The target was a superfamily II DNA or RNA helicase from Prolixibacteraceae, possibly a single domain of it.

Target sequence: MKDDNGWEIVSTYSTKEAVDDGFLVKVDSKASEEAGIKFPVYLTRAAWDKYVEVPKGMEQLQNVSGRLWDVLYMFAFHARNVSSNFLQYDFISYLPDEGNWEPNEKLETPENRLNRLVTLKAVIQAQDFDDPSPAIFIMKPNED

Starting binder: MDFKELEKLLKEQGLEGLMGYDEYSEEEREKAFKELEKDEEFKKLIKEAEELKKEVEEAKKKGDFQETIVKIVRLGLTLEAIIRQIIQKIKQNQ

Modelled complex:
């Protein structure tokens, strides 16, 4: 059962359970703080696997910490100016040109097919049922 | 908002240790703040933080839980941007 945001939030699942089950990845607090975010950050597994994990063959040019920083920094930059509990924002991600394009991705320039302009969605809400403190959840905008 | 008011707000928000800010001396931090007071971007951040502080309290008074959370996050992100500029200025002075 899914809520209106297209990802599963049900009364029987907590944020902790989603992390334990692998549906969410909790960002290490040192990484989020380096990007200027004092609050806990979670990425959906889908967003983490595609935009944070280093694609095969790119290990000499990319690392997890740099890719994560790009996701987090652009959130922090845009979130200062929103009036809603959610926002969409863009960042640049290097991805192998292997036919794995998704609706939230555009070619940044026609000359470099590895460089994609990627749109993500972030939701600002309470961290968990028993923790009203703020947290940030980052996902693809079209996650079913 | 002057330097003393900023430092109080950072402490209230639990941010004085962010990026090692409190490991610089008060003299270094205040000097950097004074040098940044005329910078247009820094002035905008300070004004935004002042407005957000007020908006958090207004949202709390209204009992609007979701608005309060959003404003707290925005305030924290704005204060982080201020801290980052102060630290960058301190490093330039070194």

All structures and binding effects described here were computed, and none was tested experimentally.

## Variant 1: V70M+L77Y

The binder mutations V70M+L77Y were predicted to weaken binding greatly against the reference (the best design so far, initially the starting binder). On binder helix 4, V70 had touched target S84 and N85, while L77 lay against target I37, A76, A79 and R80. No reliable binding mode emerged, possibly because the larger side chains did not fit.

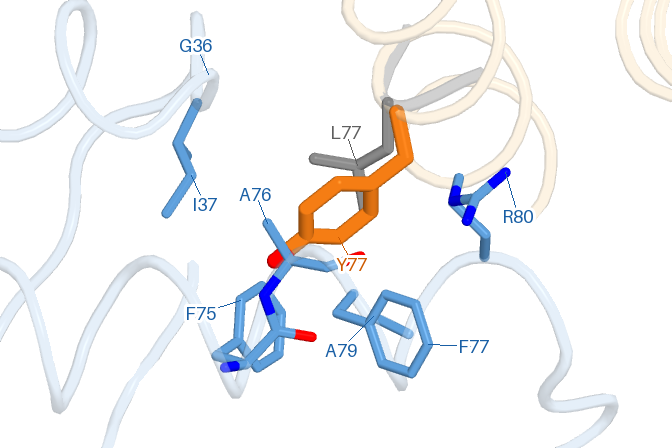
L77Y overlaid on the reference pose near target I37, A76 and R80, with the old side chain gray, the new orange and target residues blue. Each close-up shows one of several predicted models, with close polar atoms joined by dashes; the text goes by what most predictions agree on, which may be fewer bonds.

## Variant 2: M19L+F65K

Predicted affinity was higher with M19L+F65K, which became the reference. Binder F65 had rested on target A126 and P132, whereas lysine found no lasting partner. Binder loop residue 19 grazed target E33 before, and E33 and E34 afterward. The pose shifted, and these contacts did not explain the gain.

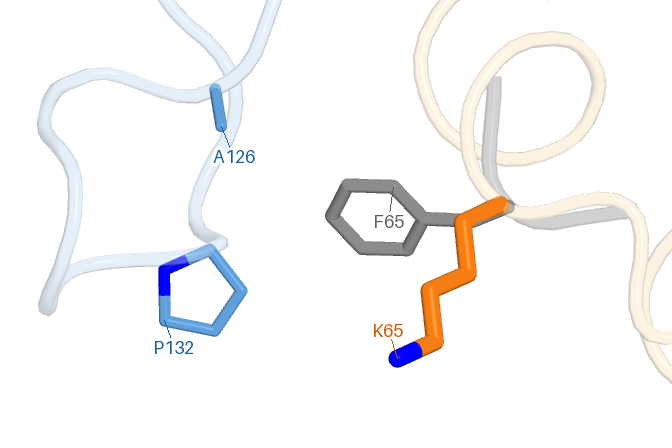
F65K beside target A126 and P132.

## Variant 3: L18V+L77F

L18V+L77F was predicted to be very damaging. Binder residue 18 lost its contacts with target E33 and K38. The binder's new F77 kept target A76, A79 and R80 and added I37, F39 and F75. Wider contact brought no overall benefit, perhaps because a rigid ring suited this site less than leucine.

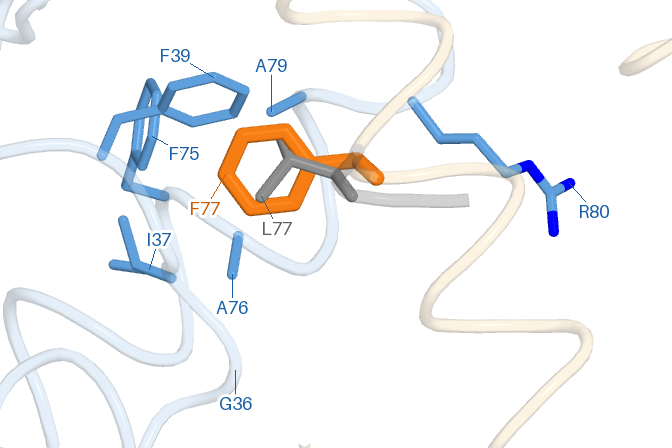
L77F among target I37, F39, F75 and R80.

## Variant 4: V70K+V73E

With V70K+V73E, predicted affinity was much lower. Binder V73 had occupied a hydrophobic patch of target F39, I124 and P134, with V70 alongside at target S84, N85 and I124. The binder adopted another pose, leaving its E73 near the like-charged target D70. Burying charge at the original site was probably too costly.

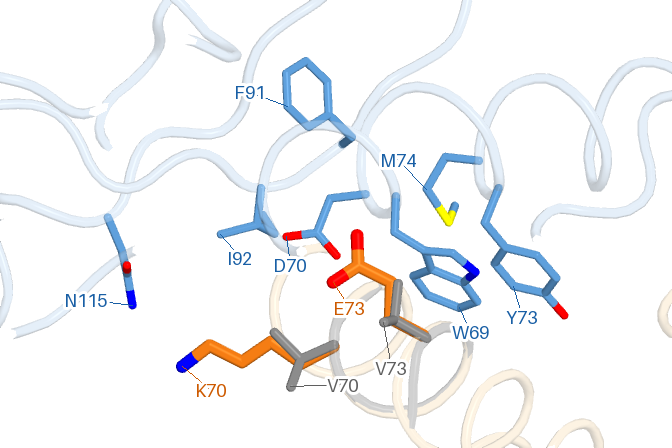
V70K+V73E near target D70, M74, I92 and N115, with the old binder overlaid on the new pose.

## Variant 5: Q66M+R84Q

Q66M+R84Q was predicted to be tolerated, with little change, and was not kept. Binder residue 66 stayed against target N85 but lost its hydrogen bond to the I124 backbone. Binder residue 84 traded a hydrogen bond to the target E34 backbone for glancing contacts. Neither bond appeared essential.

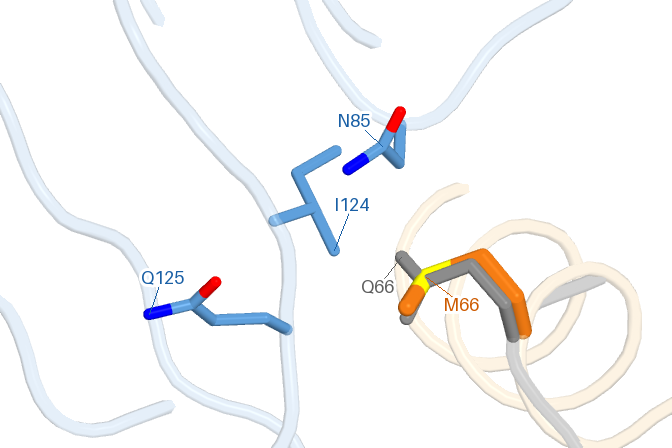
Q66M beside target N85, I124 and Q125.

## Variant 6: I72R+R74L

I72R+R74L was predicted to weaken binding severely, and no convincing complex formed. Binder I72 had covered target F39 and P134, while R74 lay along target R80, N81 and V82, hydrogen-bonding to the R80 and V82 backbones. Either adding charge to the nonpolar patch or removing arginine's hydrogen-bond donors could have been responsible.

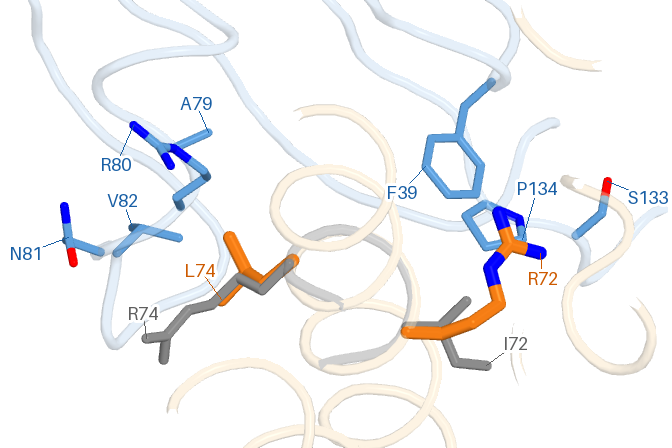
I72R+R74L overlaid on the reference pose near target F39, R80, V82 and P134.

## Variant 7: Q66M+R74E

Predicted affinity fell sharply with Q66M+R74E, and the binder could not be placed reliably. Q66M had been tolerated in variant 5, so suspicion fell on R74E. Glutamate could not replace arginine as a donor to the backbone carbonyls of target R80 and V82.

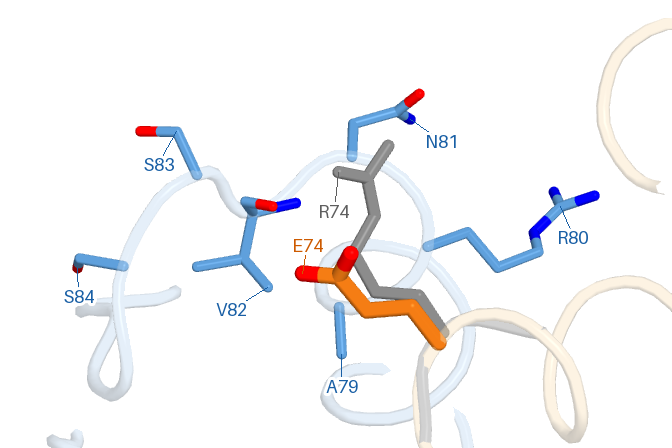
R74E overlaid on the reference pose near target R80, N81 and V82.

## Variant 8: I69L+E80D

I69L+E80D was predicted to be advantageous and became the reference. Binder L69 kept target Q125, A126 and P134 but left I124, and the shorter D80 still met target G36. Elsewhere, the backbone of binder Q13 gained a hydrogen bond to target K38, and binder R84 gained one to the target E33 backbone. Subtle reseating may have helped, though neither mutation was isolated.

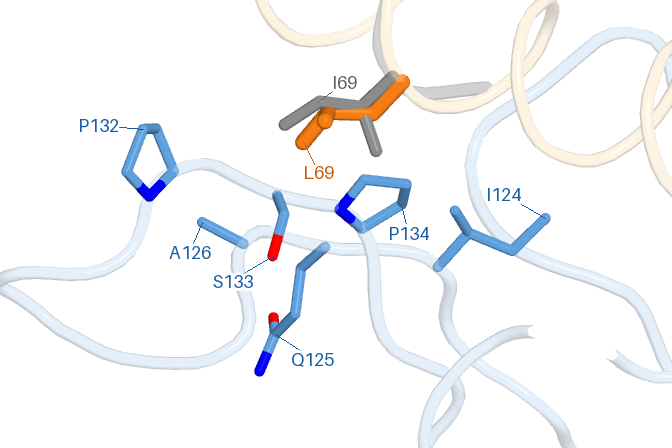
I69L among target I124, Q125, A126 and P134.

## Variant 9: L18A+D80E

L18A+D80E was predicted to strengthen binding and was carried forward as the reference. Binder A18 gave up target E33, while its neighbor L19 settled onto target E34. The restored binder E80 still touched target G36. Binder A81 replaced L77 against target R80, and binder R84 lost its bond to target E33. Trimming residue 18 may have let the loop sit better.

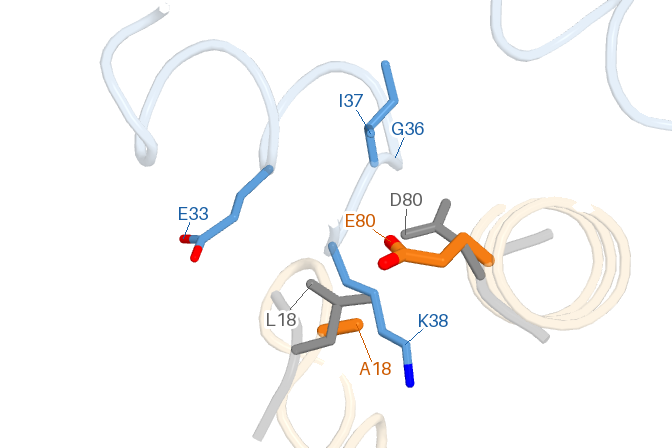
L18A+D80E near target E33, G36 and K38.

## Variant 10: L19A+A81L

L19A+A81L left predicted affinity about the same, so the reference stood. Binder A19 lost target E34, while L81 touched target R80 as alanine had. Binder L77 regained target R80, and binder R84 switched its hydrogen bond from the backbone of target E34 to that of E33. These changes may have been minor or offsetting.

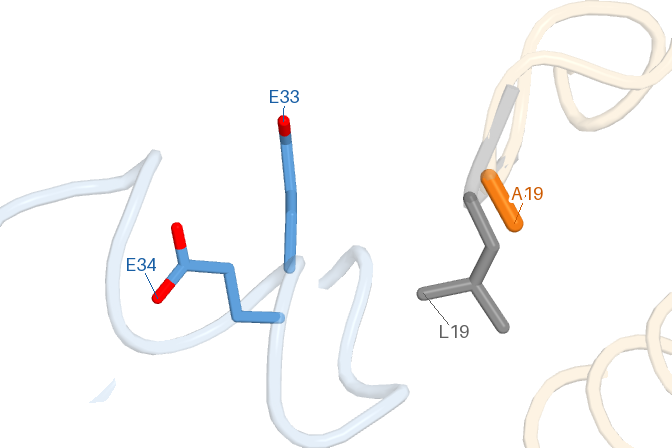
L19A beside target E33 and E34.

## Variant 11: I72R+L77D

I72R+L77D was predicted to be severely damaging, leaving no dependable pose. Binder I72 had contacted target F39 and P134, and binder L77 had met target I37, A76 and A79. These nonpolar partners probably could not compensate for stripping water from charged side chains.

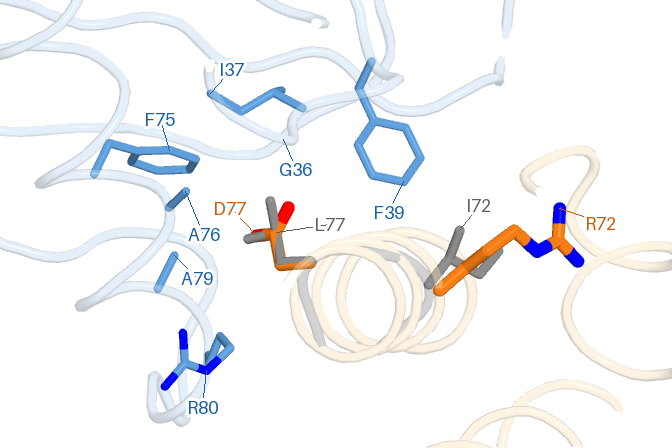
I72R+L77D overlaid on the reference pose near target I37, F39, A76 and A79.

## Variant 12: L69I+E80G

Predicted affinity was far lower for L69I+E80G. In a different pose, binder residue 69 moved from target Q125, A126 and P134 to D90 and L117. Binder residue 80 left target G36, and its backbone hydrogen-bonded to target Y73. Earlier references had accommodated I69, so glycine, which tends to destabilize helices, was the likelier cause.

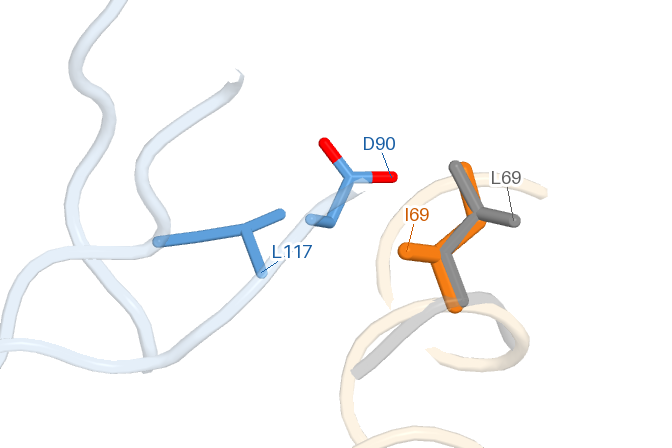
L69I near target D90 and L117, with the old binder overlaid on the new pose.

## Variant 13: L69D+R74A

L69D+R74A was predicted to weaken binding greatly, with no credible placement of the binder. Aspartate introduced charge where leucine had covered target Q125, A126 and P134. Alanine lacked the side chain that had bonded to the target R80 and V82 backbones. Either change might have sufficed.

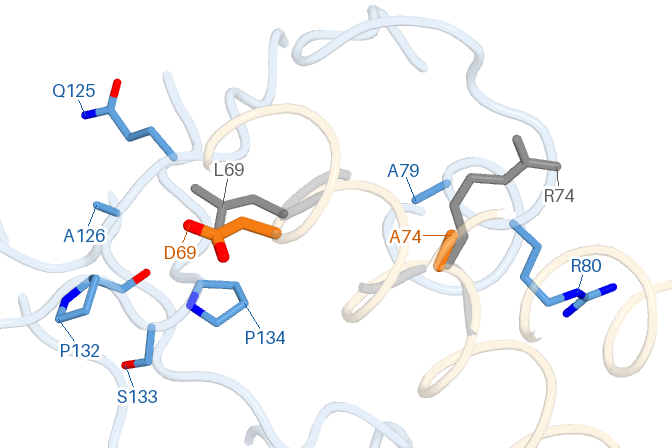
L69D+R74A overlaid on the reference pose near target R80, Q125, A126 and P134.

## Variant 14: Q66E+V73F

A large drop in predicted affinity followed Q66E+V73F. Binder residue 66 remained on target N85. Binder F73 kept valine's partners and also reached target F75, A79 and I136, but binder L19, L77 and A81 lost target E34, A76 and R80, respectively. The ring may have displaced the helix, although the added charge could also have contributed.

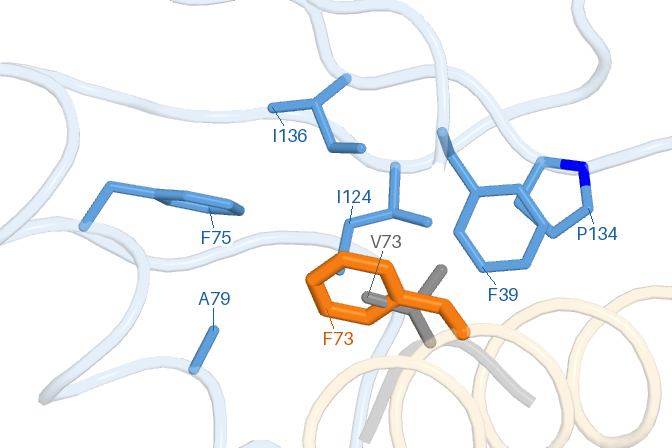
V73F among target F39, F75, I124 and I136.

## Variant 15: L69Y+E80D

L69Y+E80D was predicted to be highly damaging. Binder Y69 retained leucine's partners and hydrogen-bonded to the target P132 backbone, but binder V73 lost target P134 and binder L19 lost target E34. Binder D80 stayed on target G36 and had been acceptable in variant 8, suggesting that tyrosine's bulk outweighed its new bond.

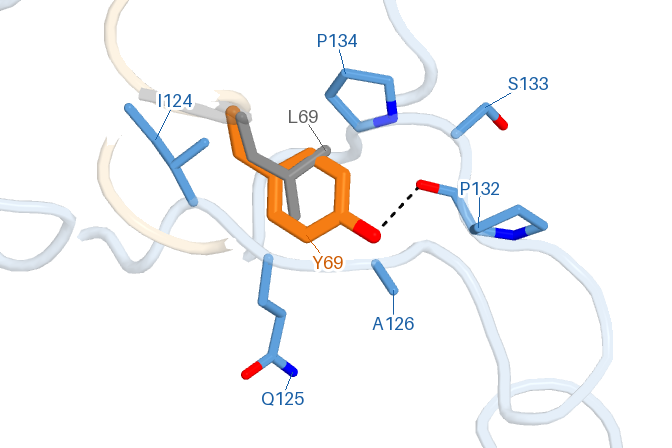
L69Y beside target Q125, A126, P132 and P134.

## Variant 16: V73M+R74M

V73M+R74M gave much lower predicted affinity and no trustworthy pose. Methionine may have been too long for valine's place against target F39, I124 and P134. At binder position 74, it could mimic arginine's nonpolar stem but not its hydrogen bonds to the target backbone.

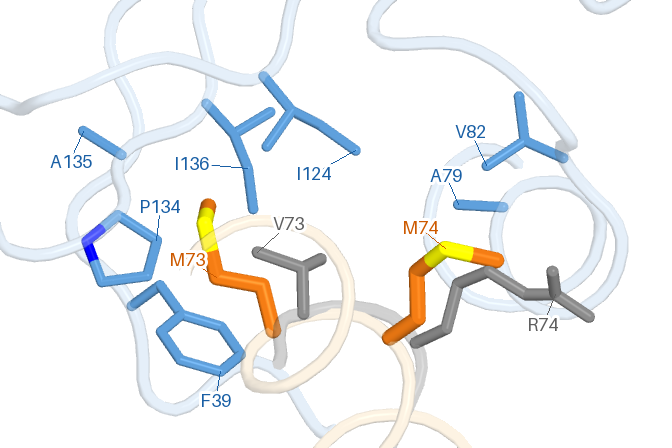
V73M+R74M overlaid on the reference pose near target F39, V82, I124 and P134.

## Variant 17: Q66K+T78A

Q66K+T78A was predicted to weaken binding. Binder residue 66 still rested on target N85, and binder residue 78 still only brushed target R80, against which binder L77 replaced A81. These similar contacts offered no clear explanation.

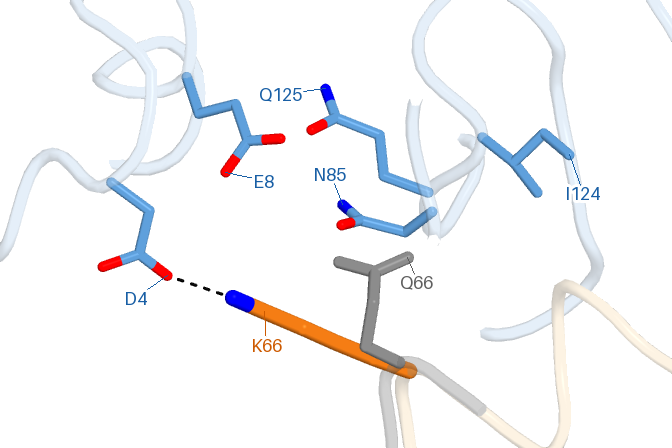
Q66K near target N85, I124 and Q125.

## Variant 18: R74W+L77W

R74W+L77W was predicted to be strongly damaging, and no well-defined complex emerged. Tryptophan was unlikely to reproduce arginine's bonds to the target R80 and V82 backbones, and was probably too bulky for leucine's site at target I37, A76 and A79.

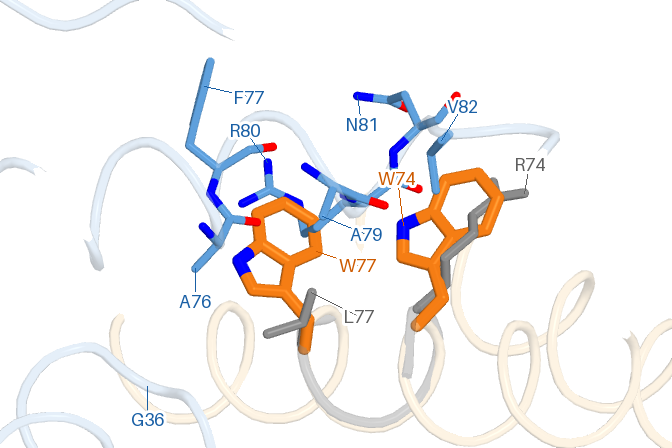
R74W+L77W overlaid on the reference pose near target A76, A79, R80 and V82.

## Final design and target preferences

Variant 9 was the best overall, carrying L18A+M19L+F65K+I69L, with predicted affinity far higher than the starting binder's.

Final sequence: MDFKELEKLLKEQGLEGALGYDEYSEEEREKAFKELEKDEEFKKLIKEAEELKKEVEEAKKKGDKQETLVKIVRLGLTLEAIIRQIIQKIKQNQ

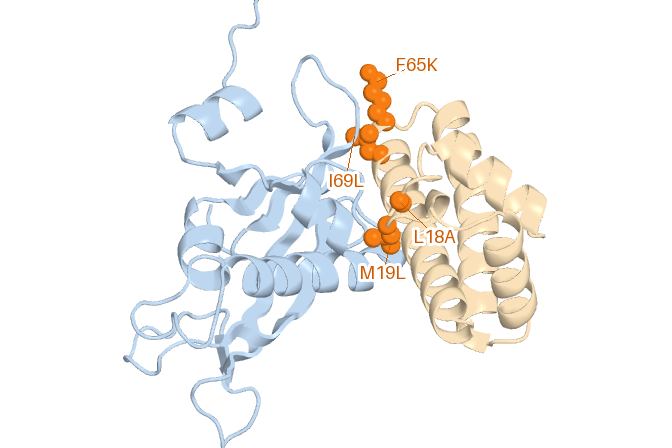
The final complex, with the target pale blue, the binder pale orange and side chains differing from the start as orange spheres.

The predictions favored an interface carried by binder helix 4, with moderately sized aliphatic side chains. Binder L69, I72 and V73 covered the target patch around F39, I124, A126 and P134. Binder V70 met target S84 and N85, and binder L77 met target I37, A76 and A79. Arginine appeared important at binder position 74, bonding to the target R80 and V82 backbones: every variant replacing it lacked a reliable pose, although each carried a second mutation.

The binder's edges were more permissive in the models, accepting glutamate or aspartate at 80 and some substitutions at 18, 19, 65, 66, 81 and 84. Judging from paired mutations, the predictions disfavored charge at the central aliphatic positions, aromatic rings at 69, 73 or 77 even when they added contacts, and glycine at 80.